Researcher: One glutamate, in a short acidic helix of the target, lies within reach of several binder side chains. The target is a bacterial cupin type-2 domain-containing protein, and the binder a 66-residue helical miniprotein.

Target: MSIRDNGPEPNAFDIEAATKANTTYRTVAWTGRYLQVTLMSIPVGSSIGLEVHPETDQFLRIDAGQGTFRVGPSEDDLTDTDVGDGWSIQVPAGHWHDVVNTGDEPLQLYAVYAPSHHAQGKVHETAEDAERDEESGGDEPPEWTVQPG

Starting binder: EYFEYYKDEFTEEELKIAEIVYEFYKKLLKKVRKSGNAYLYERVKKSFRRYMKAFLEFLKEKKKKQ

Modelled complex:
């Protein structure tokens, strides 16, 4: 089953299978008007990176690997929760958060952003690729997505 | 360095200018992040991304006219 972001058209796919098959740092799987689905594979010894989104809620689901979810009101006030296969993570807007790979294999998860956060159908093989693309303005969600403000 | 990825598309002087702006951006974001104001941090990040995209597009248009 191949993943092709045909958003905002209706779609269905085996997300657990797709998440476990994904080897890219991030692949945008489906982009809607109000939410976006991405797949991630976080290498051993790495993380998503500590960050805050003032107007975006996130849902994440771990389908393989072991990690630590870090979350709090500031960079200096974080609570850690160990997570693994089958766990869900909810990050409210305005909370500093990170997901750290603390295991010995890739941490594979999918994430739902509300609203959309990345360019439609984008594939970033590495975190460095993703960072470079973001900084150059190449990873912006489509203009037809509903954004705060 | 960030602009090494673009070195074949721009002159040495253009890359030097782009590096200066990029370094200023990184310094500004570090300060804003330390303030603890997440809305300001997000707004400055968005503003810089728009500026960088426009800047890169401007340089490409300049080369096409040469």
């Amino acid at each position: 089953m191949s993943i092709r972001d045909n958003g905002p058209e209706p779609n269905a796919f085996d997300i657990e299978a797709a998440t476990k098959a994904n080897t890219t740092y991030r692949t945008v799987a489906w982009t809607g008007r109000y939410l976006q689905v991405t797949l991630m594979s976080i290498p051993v010894g790495s993380s998503i990176g500590l960050e805050v989104h003032p107007e975006t809620d996130q849902f994440l689901r771990i389908d393989a690997g072991q990690g630590t979810f870090r979350v709090g009101p500031s960079e200096d006030d974080l609570t850690d929760t160990d997570v693994g296969d089958g766990w869900s993570i909810q990050v409210p807007a305005g909370h500093w958060h990170d997901v750290v790979n603390t295991g010995d294999e890739p941490l594979q998860l999918y994430a739902v952003y509300a609203p959309s956060h990345h360019a439609q159908g984008k594939v970033h093989e590495t975190a460095e690729d993703a960072e470079r693309d973001e900084e150059s303005g190449g990873d912006e969600p489509p203009e037809w997505t509903v954004q705060p403000g | 360095e960030y602009f090494e990825y673009y070195k074949d598309e721009f002159t040495e002087e253009e890359l030097k200018i782009a590096e200066i702006v990029y370094e200023f951006y990184k310094k500004l974001l570090k300060k804003v992040r330390k303030s603890g104001n997440a809305y300001l941090y997000e707004r400055v990040k968005k503003s810089f991304r728009r500026y960088m995209k426009a800047f890169l597009e401007f340089l490409k248009e300049k080369k096409k006219k040469q």

Modeller: That glutamate is the target's Glu135. Every structure and binding effect here is computed, and none is measured. Each round is compared with the best design so far, the reference.

Researcher: The first substitution is Y39N. The binder's Tyr39 rests against the target's Pro54 and Glu55.

Modeller: Predicted affinity falls, and the binder has no reliable placement. Asparagine is probably too small and polar to cover the proline as an aromatic ring does.

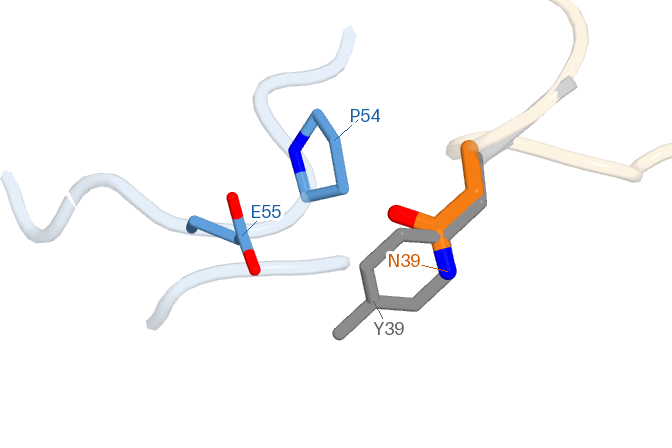
Y39N beside target Pro54 and Glu55, with the old side chain gray, the new one orange and target residues blue. Dashes in these pictures mark polar contacts in a single prediction; the text follows the consensus of the predictions, so the two can differ.

Researcher: What about Y6N with Y25F? Binder Tyr6 grazes target Ser136, and Tyr25 has no steady contact.

Modeller: The pair is expected to reduce affinity sharply, leaving the binding mode uncertain. Either tyrosine might support the binder's fold, but their effects can't be separated.

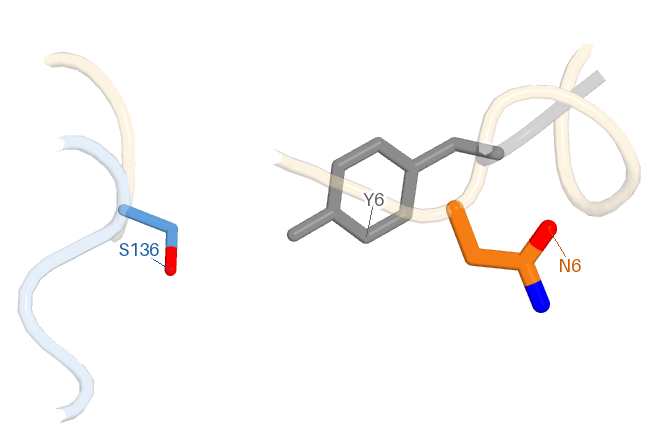
Y6N near target Ser136, overlaid on the earlier pose.

Researcher: R49A shortens a binder arginine that lies against target Glu134 and Glu135 and forms salt bridges with Glu134 and Glu140.

Modeller: It is predicted to bind more tightly and becomes the reference. Ala49 just brushes the target from Glu134 to Gly137. Binder Lys45 now pairs with Glu134 and Ala38 reaches target Pro54, although Tyr2 loses a hydrogen bond and Arg33 a salt bridge. A small side chain may let the helix settle closer.

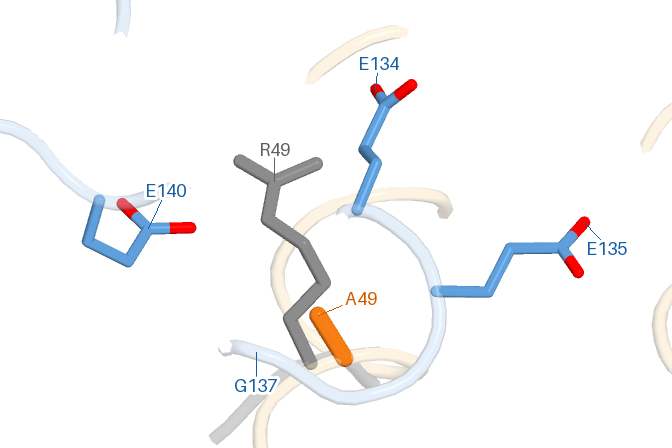
R49A with target Glu134, Glu135, Gly137 and Glu140.

Researcher: Then K26R with A49E? Binder Lys26 bridges to target Glu131 and Glu135, while Ala49 makes those light contacts.

Modeller: Predicted affinity drops steeply, with no dependable pose. Another carboxylate among the target's glutamates is a plausible cause, though Arg26 isn't tested alone.

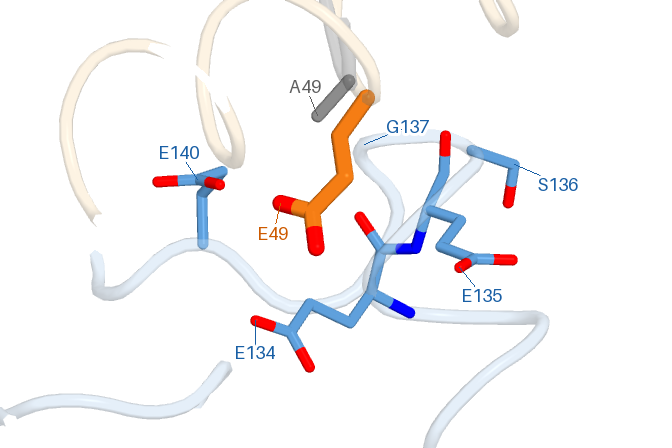
A49E near target Glu134 to Gly137 and Glu140, overlaid on the earlier pose.

Researcher: R33P comes with A49R, replacing the same alanine. Binder Arg33 hydrogen-bonds to the target's Leu50 backbone, pairs with Glu75 and leans on Trp96.

Modeller: This is computed to be strongly unfavorable, and the placement becomes unclear. The starting design accommodates Arg49, so I suspect the proline, which removes those contacts and may disrupt the second helix.

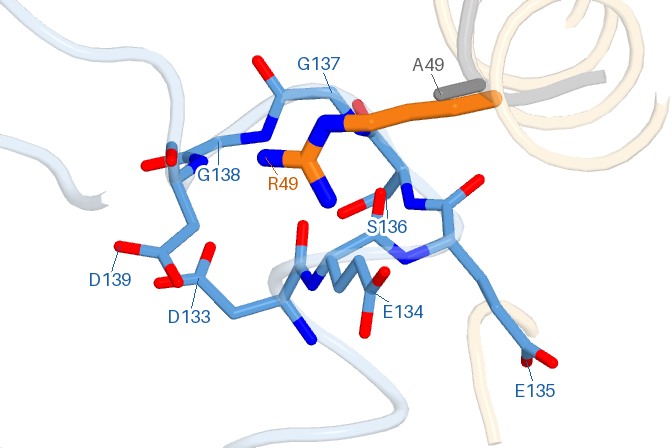
A49R near target Asp133 to Asp139, overlaid on the earlier pose.

Researcher: And E1G, at a binder terminus with no lasting target contact?

Modeller: Predicted affinity is essentially unchanged, and the reference stays. Glycine makes no steady contact either.

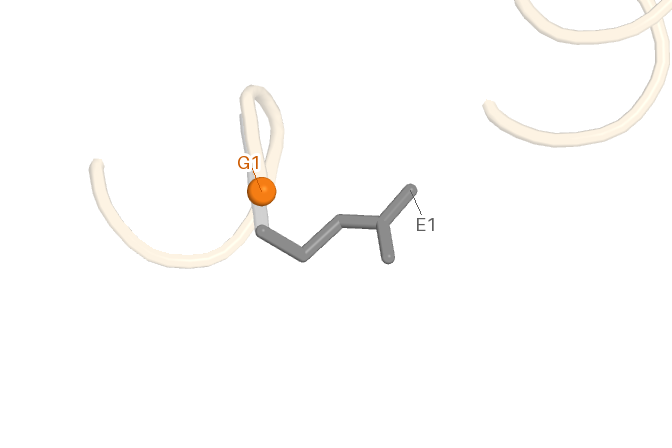
E1G, with no target residue close enough to draw.

Researcher: A38S adds a hydroxyl where the binder's alanine meets target Val52 and Pro54.

Modeller: That is expected to reduce affinity. Ser38 keeps Val52 but loses Pro54, perhaps because a polar group suits this nonpolar patch poorly.

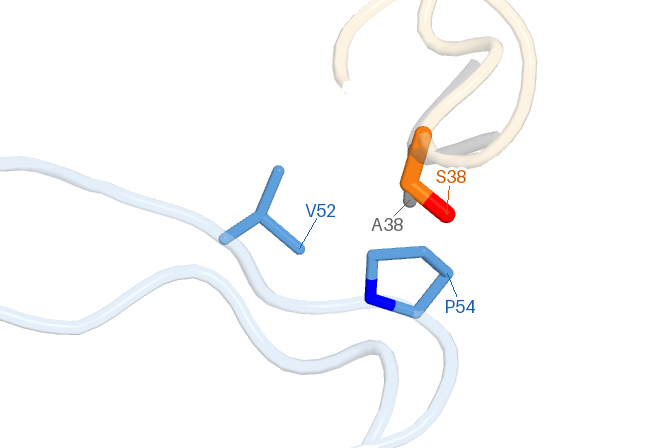
A38S beside target Val52 and Pro54.

Researcher: K26Y replaces the binder lysine bridging target Glu131 and Glu135.

Modeller: The variant is predicted to bind more weakly. Tyr26 holds no steady contact, and binder Tyr22, Ala38 and Met52 each lose one. The positive charge likely helps anchor the binder.

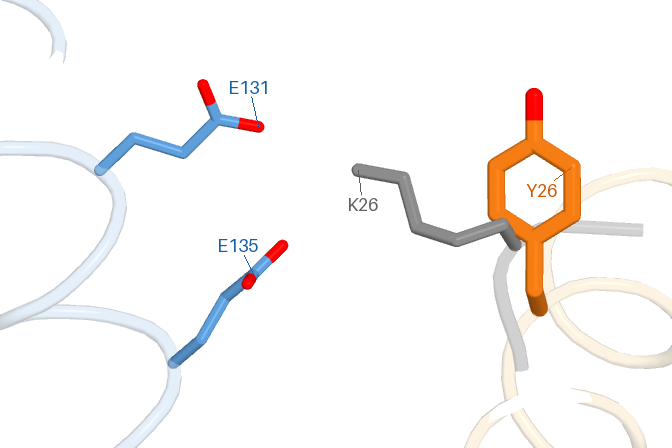
K26Y with target Glu131 and Glu135.

Researcher: How do M52K and K53L fare? Binder Met52 sits against target Glu135 and Ser136, and Lys53 skims Ser136 and Gly137.

Modeller: Together they are computed to be very unfavorable, with no trustworthy pose. Lysine may be a poor substitute for methionine's nonpolar packing, but either substitution could contribute.

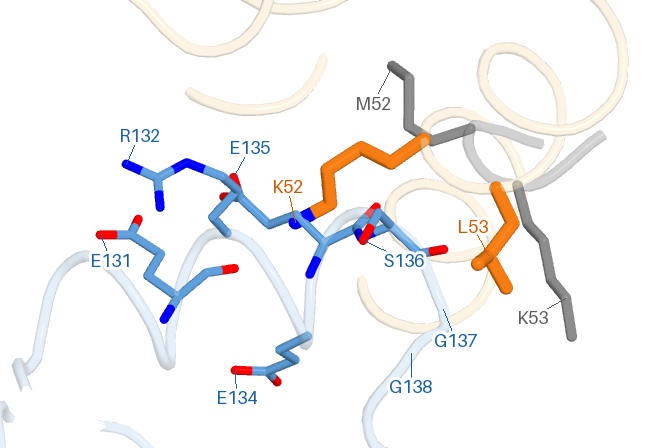
M52K and K53L near target Glu131, Arg132 and Glu134 to Gly138, overlaid on the earlier pose.

Researcher: Y22R changes a binder tyrosine that touches target Glu135 and hydrogen-bonds to it.

Modeller: Predicted affinity rises, and this is the new reference. Arg22 forms salt bridges with both Glu131 and Glu135, so its reach and charge seem to suit the acidic helix. Binder Tyr2 gains a hydrogen bond to Glu135, while Arg33 loses its bridge to target Glu75.

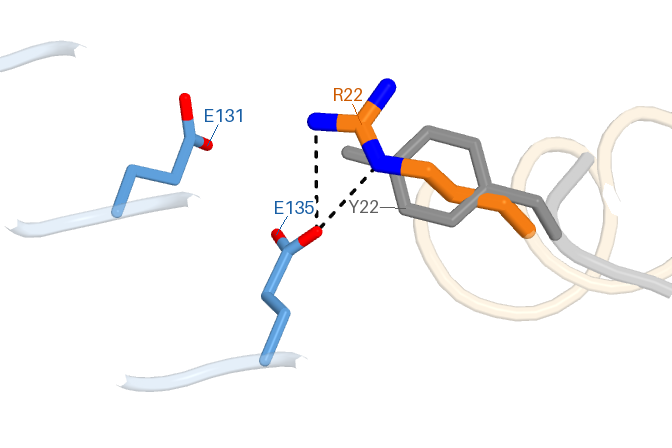
Y22R with target Glu131 and Glu135.

Researcher: Now E1G, Y5P and A38P together. Binder Glu1 has no steady partner, Tyr5 lies on target Arg132, and Ala38 meets Val52 and Pro54.

Modeller: Predicted affinity holds about level, so none is carried forward. Gly1 grazes target Glu128 and Arg132, Pro5 keeps Arg132, and Pro38 adds Gly94 to alanine's contacts. Binder Tyr2 gains a backbone hydrogen bond to Arg132. Both prolines appear tolerated, though opposing effects could cancel.

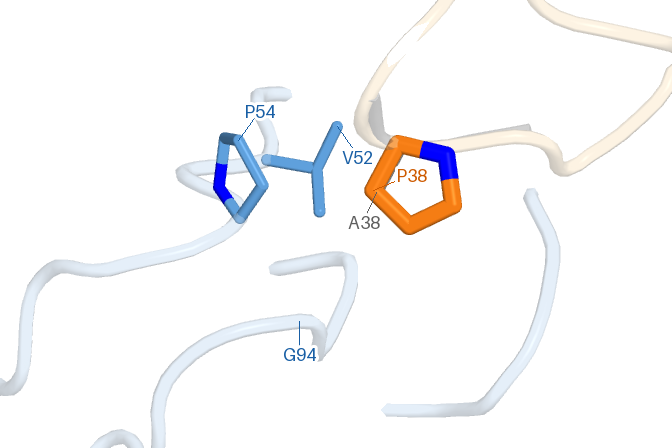
A38P with target Val52, Pro54 and Gly94.

Researcher: What of E42Y, where the binder's glutamate rests on target Pro54?

Modeller: It is predicted to bind far more weakly, without a settled pose. The ring may be too bulky here.

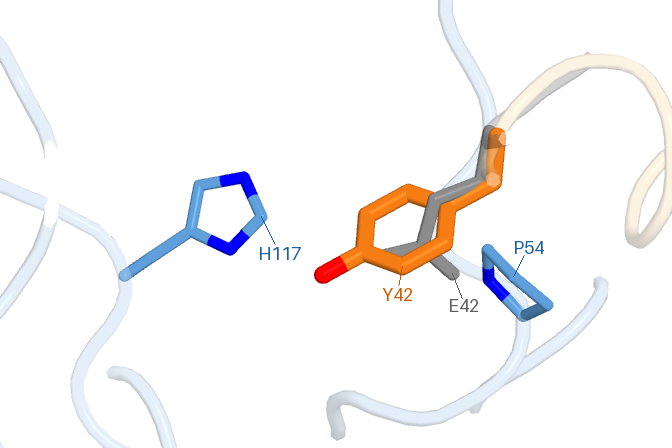
E42Y near target Pro54 and His117.

Researcher: Y5P returns with Y51W and L59V. Binder Tyr5 contacts target Arg132, while Tyr51 and Leu59 have no steady target contact.

Modeller: The trio is expected to enhance affinity greatly and becomes the reference. Pro5 still meets Arg132, and Trp51 and Val59 stay off the target. Binder Tyr2 gains backbone hydrogen bonds to Glu128 and Arg132, and Ala49 settles against Glu135. The binder's own packing may shift, but no single substitution can take the credit.

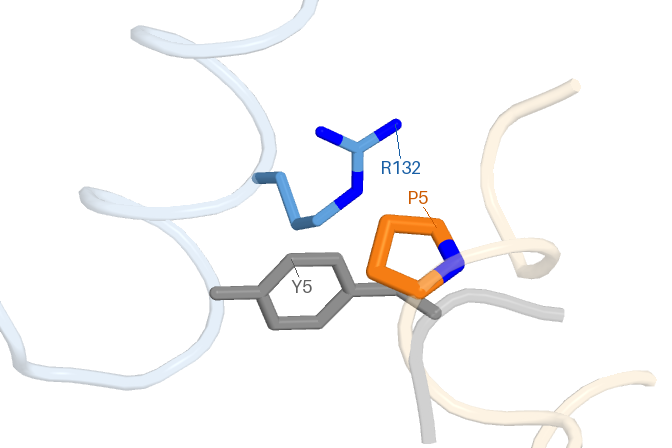
Y5P beside target Arg132.

Researcher: E9I and V21A both alter binder residues without a lasting target contact.

Modeller: The pair is computed to be favorable, and both join the reference. Neither new residue engages the target. Binder Tyr2 now lies against Glu128, but loses its backbone hydrogen bond there and its packing with Glu135. These contacts don't explain the gain.

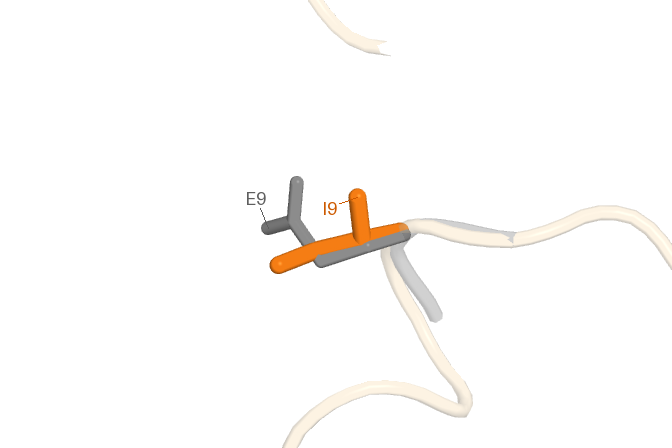
E9I, with no target residue close enough to draw.

Researcher: And K53L alone, replacing the binder lysine that skims target Ser136 and Gly137?

Modeller: Predicted affinity falls. Leu53 presses more fully on both and Tyr2 regains its bond to Glu128, but Ala49 loses its packing with Glu135. Giving up a positive charge near this acidic surface may outweigh the added contact.

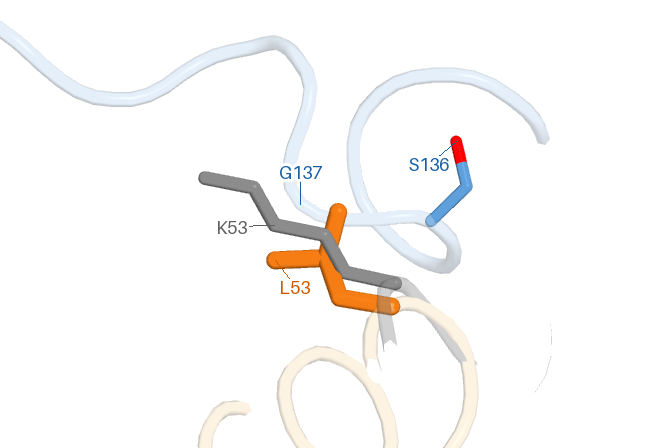
K53L with target Ser136 and Gly137.

Researcher: R22E reverses the charge of the binder arginine paired with target Glu131 and Glu135.

Modeller: That is expected to reduce affinity severely, and no reliable pose emerges. Repulsion probably replaces the salt bridges.

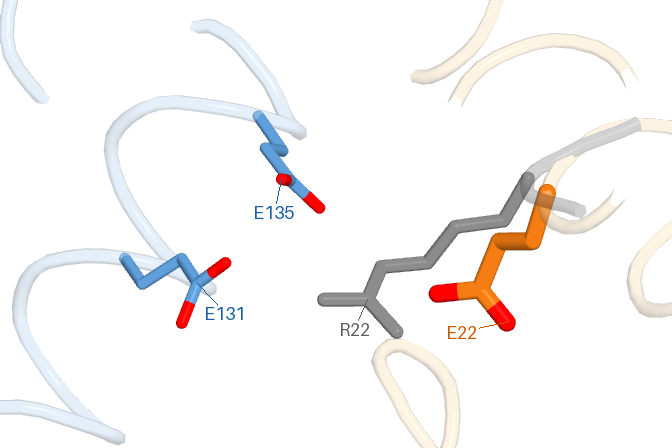
R22E near target Glu131 and Glu135.

Researcher: R22N swaps that same bridging arginine for a neutral amide.

Modeller: It is predicted to bind much more weakly. Asn22 hydrogen-bonds to target Glu135 but forms no salt bridge. Binder Tyr6 gains a hydrogen bond to Ser136, and Tyr2 loses contact with Glu128. Since neutral tyrosine also supports a pose at position 22, length probably matters along with charge.

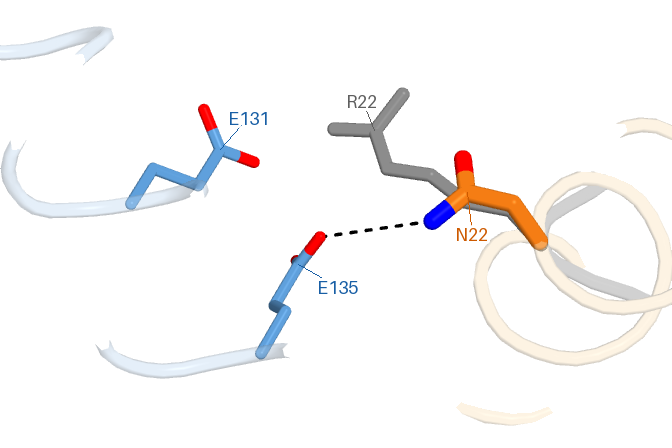
R22N with target Glu131 and Glu135.

Researcher: Which design comes out best overall?

Modeller: The one carrying Y5P, E9I, V21A, Y22R, R49A, Y51W and L59V. It is predicted to bind far more tightly than the starting binder, with a confidently modelled interface.

Final binder: EYFEPYKDIFTEEELKIAEIAREFYKKLLKKVRKSGNAYLYERVKKSFARWMKAFLEFVKEKKKKQ

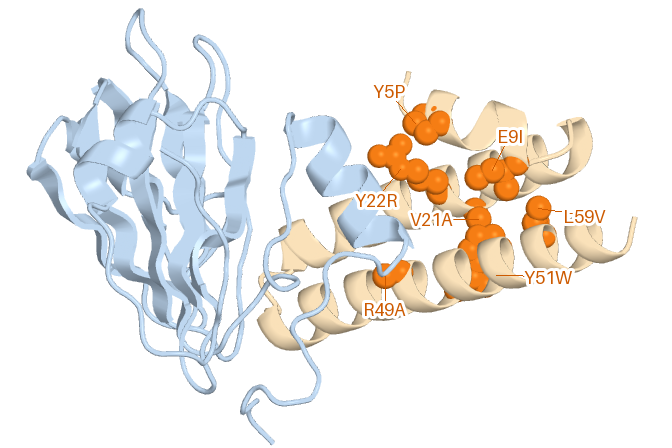
The final complex, with the target pale blue, the binder pale orange and the changed side chains as orange spheres.

Researcher: So what does this target want from a binder?

Modeller: The predictions favor long, positive side chains at binder positions 22 and 26, facing target Glu131 and Glu135. Around Glu135 they favor a small residue at 49, with Tyr25, Phe48 and Met52 packed nearby. Binder Lys45 and Lys46 pair with target Glu134 and Glu140, while Tyr2, Pro5 and Tyr6 cover Arg132.

At the second patch, around target Val52, Pro54 and Trp96, they favor a compact nonpolar residue at binder position 38 and an aromatic ring at 39, with Arg33 and Tyr41 against the tryptophan.

They disfavor an acidic or short side chain at binder position 22, tyrosine at 26 or 42, small polar residues at 38 or 39, and leucine in place of Lys53. Proline at 33, glutamate at 49 and lysine at 52 are also suspect, though each appears only alongside another substitution.